# Side-chain substitutions in a minibinder against a DUF971 protein

The site on this DUF971 domain-containing protein, from the Terrabacteria group, posed a problem of mixed chemistry. An exposed strand edge offered backbone groups that would need new hydrogen-bond partners once shielded from water, while nonpolar and charged side chains lay close together around it. An 82-residue minibinder had to accommodate all of these on one surface. The structures and outcomes described here were all computed, with no affinity measurement behind them.

Target sequence: MTQDPIPRNITVDRPNQLLVIEWEDGAYCEYPLPGIRYICPCAECRGGHEHMGKPIPPEDLFKTPPPGVSTELVDVKLVGNYGIQFFWADGHNAGLYTWKMLRPLCPKKRSK

Starting binder sequence: SNSLQVYVDADPNGMAMLAIMVNEGDRLRFDMRPIPASEALAIYEREKPEIERVARLRGWDFRVEEYEHGGKTVFIADARER

Predicted complex (target, then binder):
Amino acid sequence: MTQDPIPRNITVDRPNQLLVIEWEDGAYCEYPLPGIRYICPCAECRGGHEHMGKPIPPEDLFKTPPPGVSTELVDVKLVGNYGIQFFWADGHNAGLYTWKMLRPLCPKKRSK
Amino acid sequence: SNSLQVYVDADPNGMAMLAIMVNEGDRLRFDMRPIPASEALAIYEREKPEIERVARLRGWDFRVEEYEHGGKTVFIADARER
């Protein structure tokens, strides 16, 4: 069984709207911030507690939230050693993005 | 706004996590690494004065936090532009 993934470095690049994670396993992943906001795992964004924890289709990372939902990231906070909380410019901050959630969603270049 | 933070997450029965966070300009960056739990407090106590010194030199606010979360003790030293 693969150990839980651990990031080595995380960068938020605001002009390019990217969350960049270099994982300890050597993977280098650029996550679009609009997609990160679109896939927010909190109960409100998932449509209720019964929908939390459902698998996230990888293609959803490349979607954009509806108008009026901010994709400007103003701050982040580590939560324990297993995840990260994002603070969006519209005040939304309810999502906890775990490393277990984020590592499998790493965008792959179209060539394998 | 600009900030500098040291985060240490100590588990008395396991590994701890050290993160150094820099928020400056258009970028926010975390450097993270596991550390032995037995070294966690010593490393935090060594880094905390450096964060305080940065806050003083730059005229930023300095704060510290200590709290329990999920059976672990979290230590934070934060320098933050007003």
């Amino acid at each position: 069984m693969t150990q839980d993934p651990i990031p080595r470095n995380i960068t938020v690049d605001r002009p390019n709207q990217l969350l960049v994670i270099e994982w300890e396993d050597g993977a280098y992943c650029e996550y679009p911030l609009p997609g990160i906001r679109y896939i927010c795992p909190c109960a409100e964004c998932r449509g209720g507690h019964e929908h939390m924890g459902k698998p996230i289709p990888p293609e959803d990372l490349f979607k954009t939230p509806p108008p009026g939902v901010s994709t400007e990231l103003v701050d982040v906070k580590l939560v324990g050693n297993y995840g990260i909380q994002f603070f969006w410019a519209d005040g939304h901050n309810a999502g906890l993005y775990t490393w277990k959630m984020l590592r499998p969603l790493c965008p792959k270049k179209r060539s394998k | 706004s600009n900030s500098l933070q040291v985060y240490v997450d100590a588990d008395p029965n396991g590994m701890a996590m050290l993160a150094i966070m820099v928020n400056e300009g258009d970028r926010l960056r975390f450097d993270m690494r596991p550390i032995p739990a037995s070294e966690a407090l010593a490393i935090y106590e060594r880094e905390k004065p450096e964060i305080e010194r940065v806050a003083r030199l730059r005229g930023w606010d300095f704060r510290v936090e200590e709290y329990e979360h999920g059976g672990k003790t979290v230590f934070i030293a934060d320098a933050r532009e007003r």

In the starting model, the binder's third strand and the loop before it paired with the backbone of target Arg8, Ile10, Val12 and Arg14. Its other strands reached target residues between Asp75 and Tyr82. Each mutant was made from, and compared with, the baseline, meaning the best design up to that point.

## Y7F

Y7F left predicted affinity about the same, and the starting design remained the baseline. Binder Tyr7, in the first strand, lay against target Leu78 and hydrogen-bonded to the backbone of Gly80. Phenylalanine kept the Leu78 contact but, having no hydroxyl, lost the bond. That bond apparently added little, perhaps because water could satisfy the same groups.

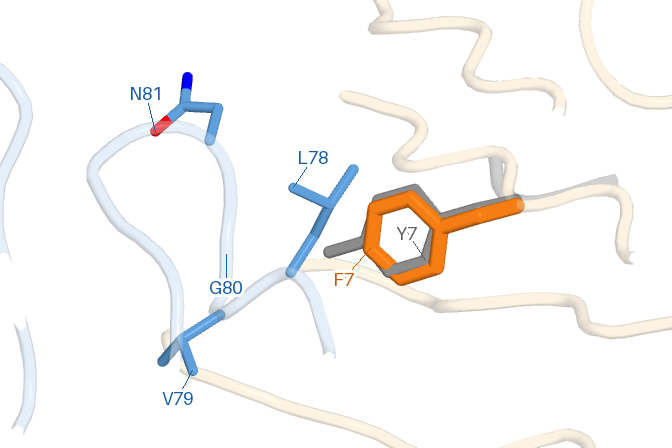
Y7F, with the old side chain in gray, the new one in orange and target Leu78, Val79, Gly80 and Asn81 in blue. The close-ups each come from a single predicted structure, whose polar contacts are dashed; a bond that most other predictions lack is treated as absent in the text.

## M17N+G25Y

M17N+G25Y was a far poorer predicted binder and was dropped. Binder Met17, in the second strand, had rested on target Asn81, and the backbone of binder Gly25, in the following loop, had bonded to target Arg14. The mutant could not be placed reliably on the target. Asparagine may have given up packing, or tyrosine may have crowded the loop, but the two effects could not be separated.

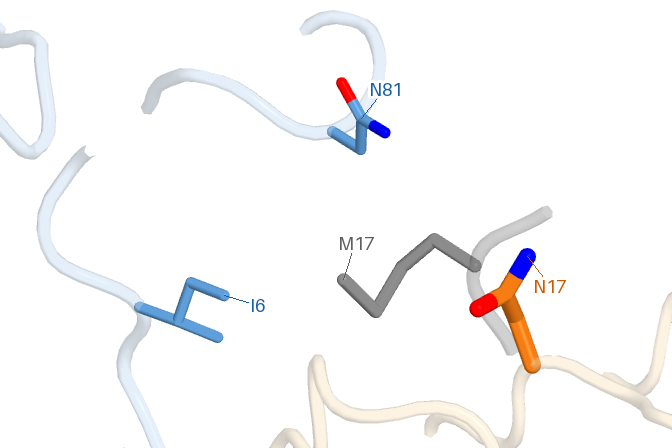
M17N beside target Ile6 and Asn81.

## F30S

Predicted affinity fell with F30S, so phenylalanine stayed. Binder Phe30 sat in the middle of the pairing strand, its backbone bonded to target Asn9 and Ile10 and its ring set against Ile10, Val76 and Leu78. No dependable model of the mutant complex emerged. Serine could in principle make the same backbone bonds, so the likely loss was cover for the nonpolar patch.

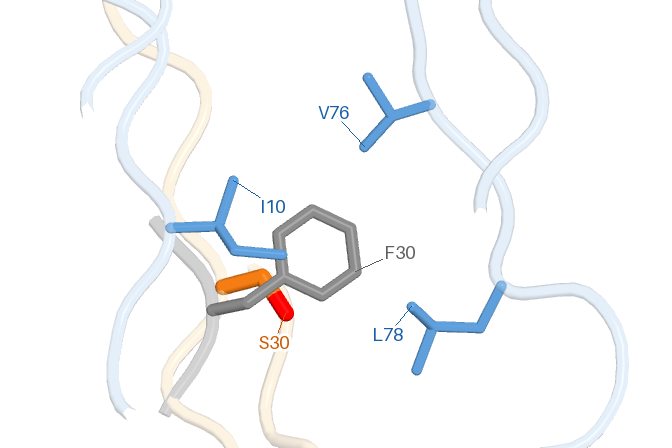
F30S among target Ile10, Val76 and Leu78.

## M32D

M32D ranked far lower and was not kept. Further along the third strand, binder Met32 had paired with the backbone of target Arg8 and fitted its flexible side chain among Pro7, Ile10, Leu78 and Trp99. The mutant's binding geometry was uncertain. Aspartate probably failed to fill that space while bringing a charge that would be costly to remove from water.

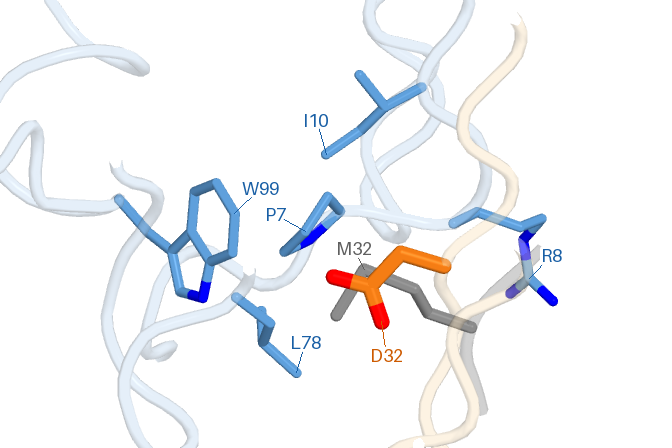
M32D with target Pro7, Arg8, Ile10, Leu78 and Trp99.

## R27G

With R27G, predicted binding was weaker, and the baseline stood. Binder Arg27, at the start of the third strand, had formed a salt bridge with target Asp13, and the mutant gave no trustworthy arrangement to compare. Glycine removed the charge and also made the backbone more flexible, which tends to destabilize strands. Either could have contributed.

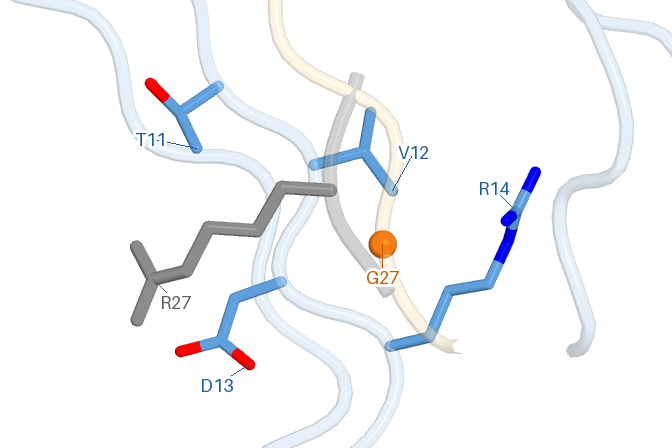
R27G opposite target Thr11, Val12, Asp13 and Arg14.

## L28E+K72L

L28E+K72L was predicted to bind more weakly and was set aside. Binder Leu28, in the third strand, had paired with the backbone of target Val12 and nestled against Val12 and Val76. Binder Lys72, in the fifth, had hydrogen-bonded to target Asn81. The new contacts could not be established. A carboxylate would suit two valines poorly, and leucine could not replace lysine's bond, but neither substitution was tested alone.

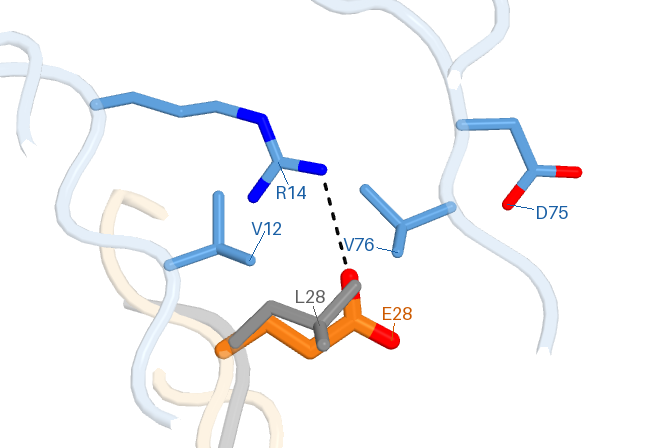
L28E near target Val12, Arg14, Asp75 and Val76.

## L28A+F30Y

L28A+F30Y ranked lower and was not carried forward. Both binder positions had faced the nonpolar surface formed by target Ile10, Val12, Val76 and Leu78, and the mutant's placement was unresolved. Alanine presumably left part of that surface uncovered, while tyrosine may have pushed a hydroxyl into it without a partner. Their shares of the loss remained unknown.

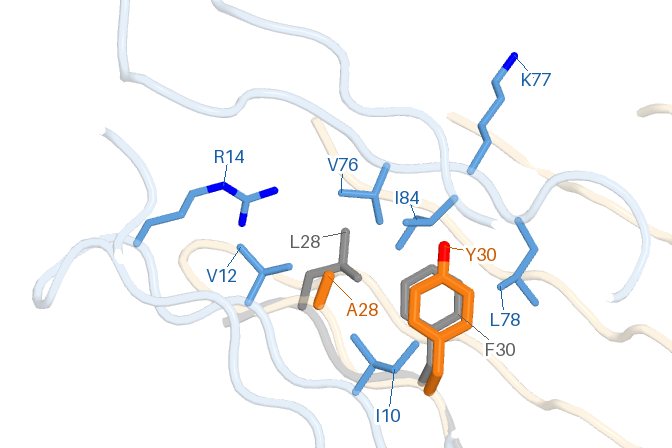
L28A+F30Y with target Ile10, Val12, Val76, Leu78, Ile84 and nearby residues.

## F30D

Predicted affinity fell sharply with F30D, which was discarded. The binder lost the ring that had covered target Ile10, Val76 and Leu78, and no reliable complex was obtained. The drop was larger than with serine, consistent with a charge being harder to bury on this patch than a neutral hydroxyl. Aspartate's low preference for strands may have added to the cost.

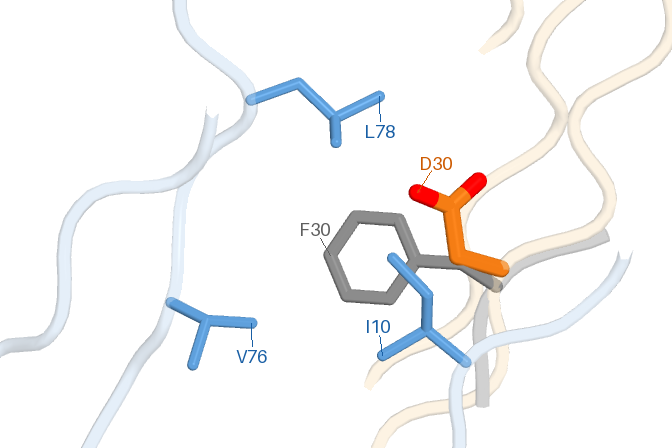
F30D facing target Ile10, Val76 and Leu78.

## R29F

R29F made a much poorer predicted binder, leaving the baseline unchanged. Binder Arg29, in the third strand, had only grazed target Asn9, Ile10 and Thr11, and the mutant could not be positioned with confidence. Such slight contacts did not explain so large a loss on exchanging a flexible, charged side chain for an aromatic one.

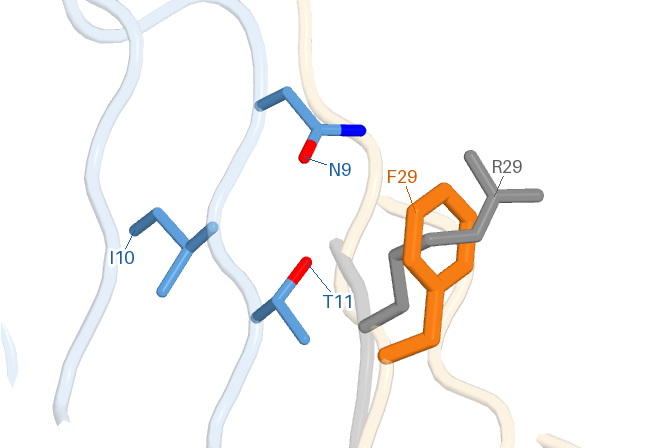
R29F alongside target Asn9, Ile10 and Thr11.

## G25P

Predicted binding was far stronger with G25P, which became the baseline. Binder Pro25 kept the backbone hydrogen bond that glycine had made to target Arg14, and the backbone of neighboring Glu24 now bonded to Arg14 too. Binder Arg27 gained contact with target Thr11, while binder Phe30 exchanged target Val76 for Ile84.

Since the contact at position 25 itself was unchanged, the benefit was probably conformational. Proline restricts backbone rotation and may have held the loop in a shape suited to Arg14 and the adjoining strand pairing.

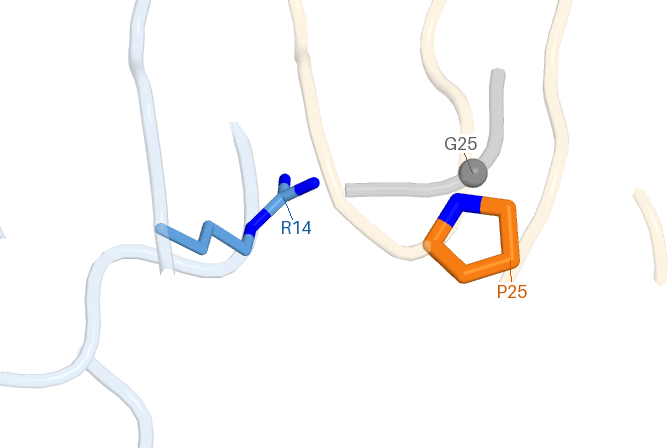
G25P beside target Arg14.

## K72N

K72N ranked higher and joined G25P in the baseline. By this stage binder Lys72 made only marginal contact with target Asn81, as did the shorter, neutral asparagine. Elsewhere, binder Met21 settled against target Leu78 and binder His69 against target Tyr82, while the backbone of binder Phe30 lost its bond to target Asn9. The local contact did not explain the gain, which may have reflected a small shift in how the binder sat.

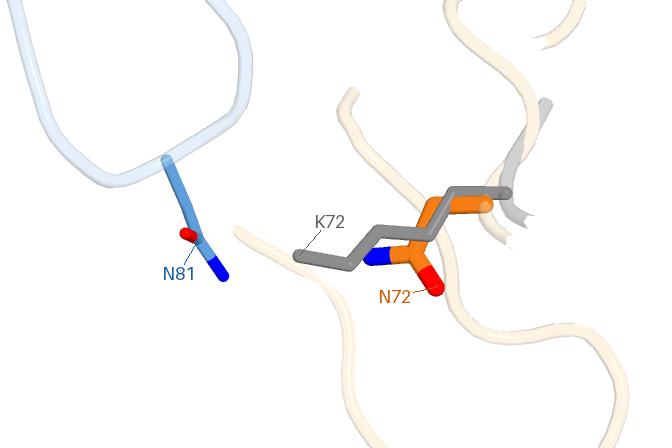
K72N near target Asn81.

## P25Q

P25Q was predicted to bind more weakly, so proline was retained. Binder Gln25 lost the backbone bond to target Arg14 and scarcely reached that residue. Binder Met21 also left target Leu78, although binder Phe30 regained target Val76. The result fitted the idea that position 25 mattered through how it presented the loop backbone to Arg14.

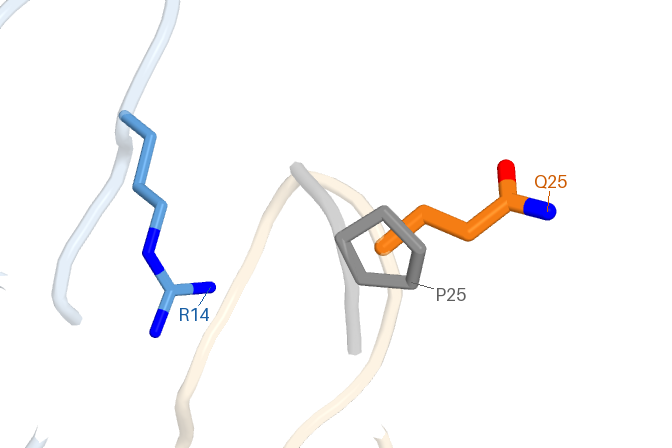
P25Q next to target Arg14.

## Y7M+R80Y

Y7M+R80Y ranked far lower, and neither substitution was kept. Binder Met7 still touched target Leu78 but lacked tyrosine's bond to Gly80. In the fifth strand, binder Arg80 had formed a salt bridge with target Asp75, whereas tyrosine found no consistent partner. Binder Met32 gained contact with Leu78 as Met21 lost it, and hydrogen bonds from binder Asn23 to target Val74 and binder Pro25 to target Arg14 disappeared.

Because Y7F had shed the Gly80 bond harmlessly, the missing salt bridge was a plausible cause. Methionine also removed the ring at position 7, however, so the attribution stayed open.

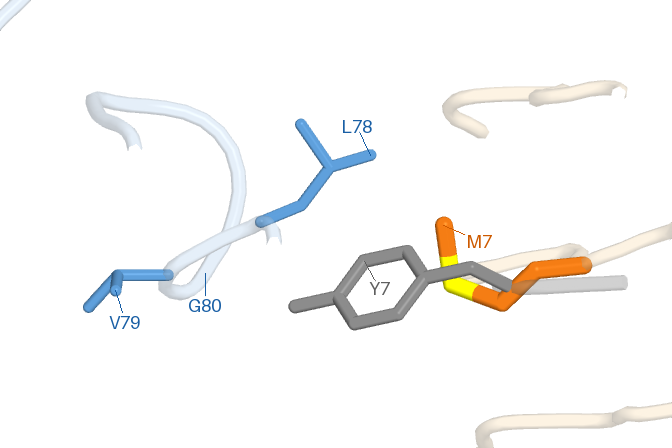
Y7M with target Leu78, Val79 and Gly80.

## R29T+F30I

Predicted affinity rose with R29T+F30I, and both entered the baseline alongside G25P and K72N. Binder Thr29 lay against target Thr11, as arginine had in the preceding baseline. Binder Ile30 kept the backbone pairing with target Ile10 and the side-chain contacts with Ile10 and Leu78, gave up Ile84, and recovered the backbone bond to Asn9. Binder Met32 gained packing against target Arg8 and lost Trp99.

Threonine and isoleucine both branch at the beta carbon and favor extended backbones, so they may have steadied the pairing strand while keeping position 30 nonpolar. The gain could be credited only to the pair.

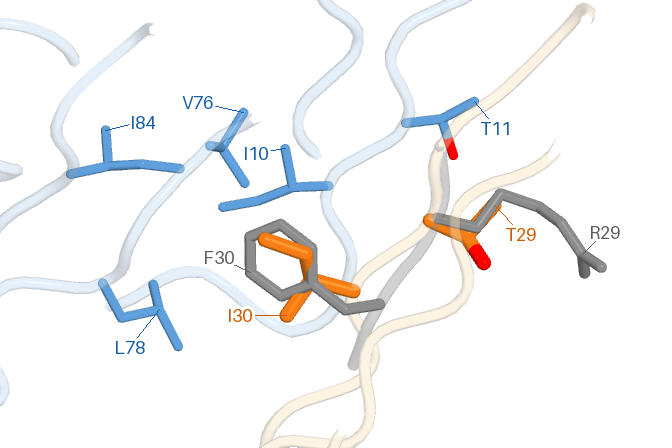
R29T+F30I with target Ile10, Thr11, Val76, Leu78 and Ile84.

## T29L+D31A

T29L+D31A ranked about level with the baseline and was not adopted. Binder Leu29 maintained the contact with target Thr11. Replacing binder Asp31 with alanine removed a hydrogen bond to target Asn9, and the backbone bond from binder Ile30 to Asn9 went too, while binder Met32 regained target Trp99. Unless opposing effects cancelled, neither the Asn9 bonds nor beta branching at position 29 was essential.

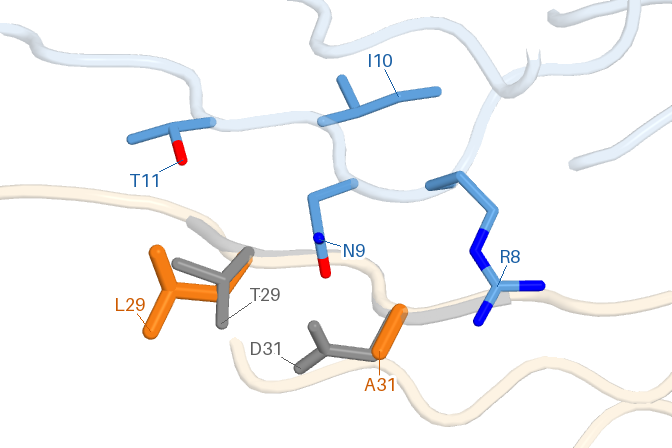
T29L+D31A along target Arg8, Asn9, Ile10 and Thr11.

## Y7W+M21F

Y7W+M21F was a poorer predicted binder and went no further. Binder Trp7 lay against target Leu78 and Gly80 without tyrosine's hydrogen bond. In the second strand, binder Met21 had only brushed target Val76, whereas phenylalanine engaged both Val76 and Leu78. Binder Met32 also reached Leu78.

At the same time, binder Met17 moved from target Asn81 to Ile6, and binder Asp9 and His69 lost their packing against target Asn81 and Tyr82, respectively. The larger rings may have gained local contact at the expense of the surrounding fit.

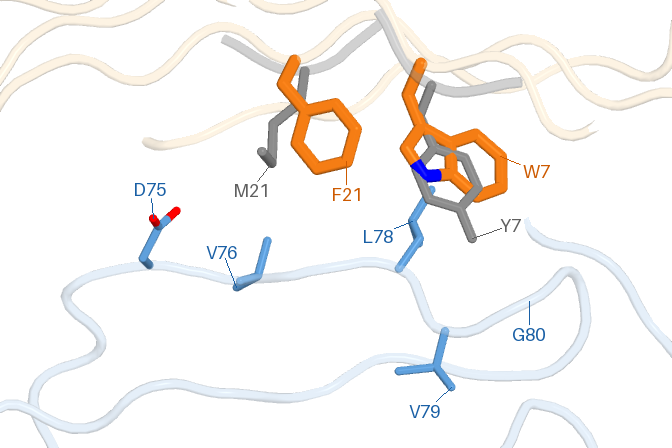
Y7W+M21F against target Asp75, Val76, Leu78, Val79 and Gly80.

## R27A

Predicted binding was essentially unchanged by R27A, and arginine stayed. In this baseline, binder Arg27 had no salt bridge to target Asp13 and only skirted Thr11, Val12 and Arg14, as did alanine. This suggested that the earlier R27G loss owed something to glycine's flexibility, although the two mutants came from different baselines and the salt bridge might have mattered in the earlier one.

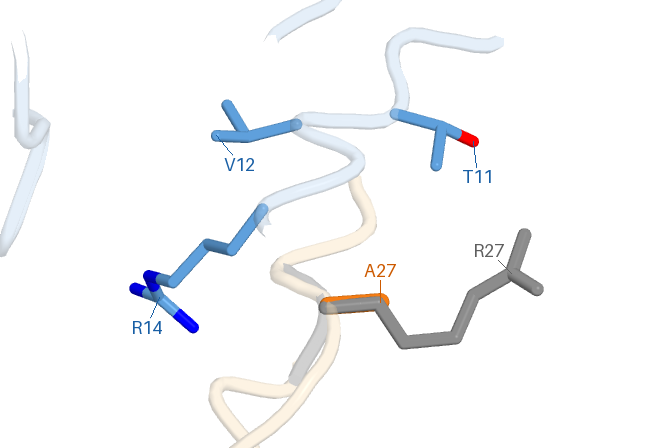
R27A near target Thr11, Val12 and Arg14.

## P25S+H69L

P25S+H69L was a comparable predicted binder and did not replace the baseline. Binder Ser25 preserved the backbone bond to target Arg14, which glutamine had lost. In the fourth strand, binder His69 had touched target Gly80 and Tyr82 and hydrogen-bonded to the latter, while leucine made nonpolar contact with Val79 and Tyr82. Binder Met32 lost its packing against target Arg8. Serine may have supported a similar loop shape, or leucine may have offset the cost of losing proline.

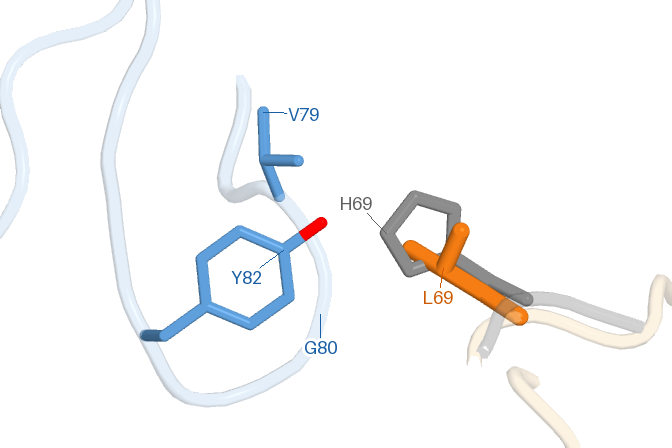
H69L beside target Val79, Gly80 and Tyr82.

## The resulting design

The best design was G25P+R29T+F30I+K72N. It ranked far higher than the starting binder, and its interface was modelled with confidence.

Final binder sequence: SNSLQVYVDADPNGMAMLAIMVNEPDRLTIDMRPIPASEALAIYEREKPEIERVARLRGWDFRVEEYEHGGNTVFIADARER

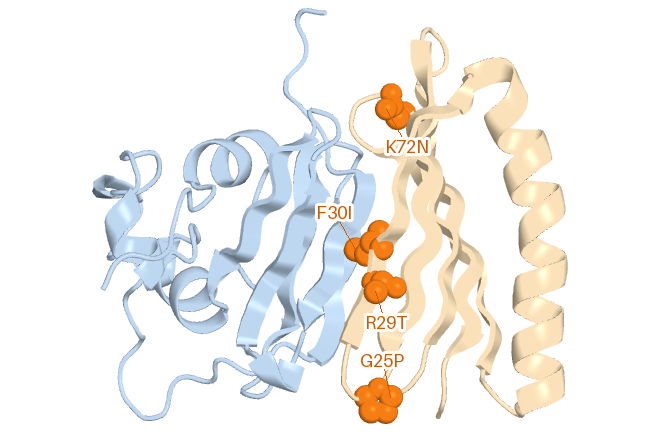
The whole final complex, with the target in pale blue, the binder in pale orange and the side chains that differ from the start as orange spheres.

## What this target wants from a binder

The predictions favored a binder strand paired with the target backbone from Arg8 to Arg14, carrying substantial nonpolar side chains at binder positions 28, 30 and 32. Leucine, isoleucine and methionine there covered target Pro7, Ile10, Val12, Val76 and Leu78. Every mutant that put a small, polar or acidic residue in this row ranked lower, although position 28 was changed only in pairs.

At binder position 25, they favored a residue that held the loop backbone toward target Arg14, with proline the best supported and serine tolerated alongside H69L. Asparagine was preferred to lysine at binder position 72, for unclear reasons. Position 29 accepted threonine or leucine in paired substitutions, and the side chains of Arg27 and Asp31 appeared dispensable in the final background. Tyrosine or phenylalanine at binder position 7 suited target Leu78, and keeping binder Arg80 opposite target Asp75 was the cautious choice.

The predictions argued most clearly against aspartate at binder positions 30 and 32 and phenylalanine at 29. They also disfavored glycine at 25 or 27, glutamine at 25, and enlarging positions 7 and 21 together.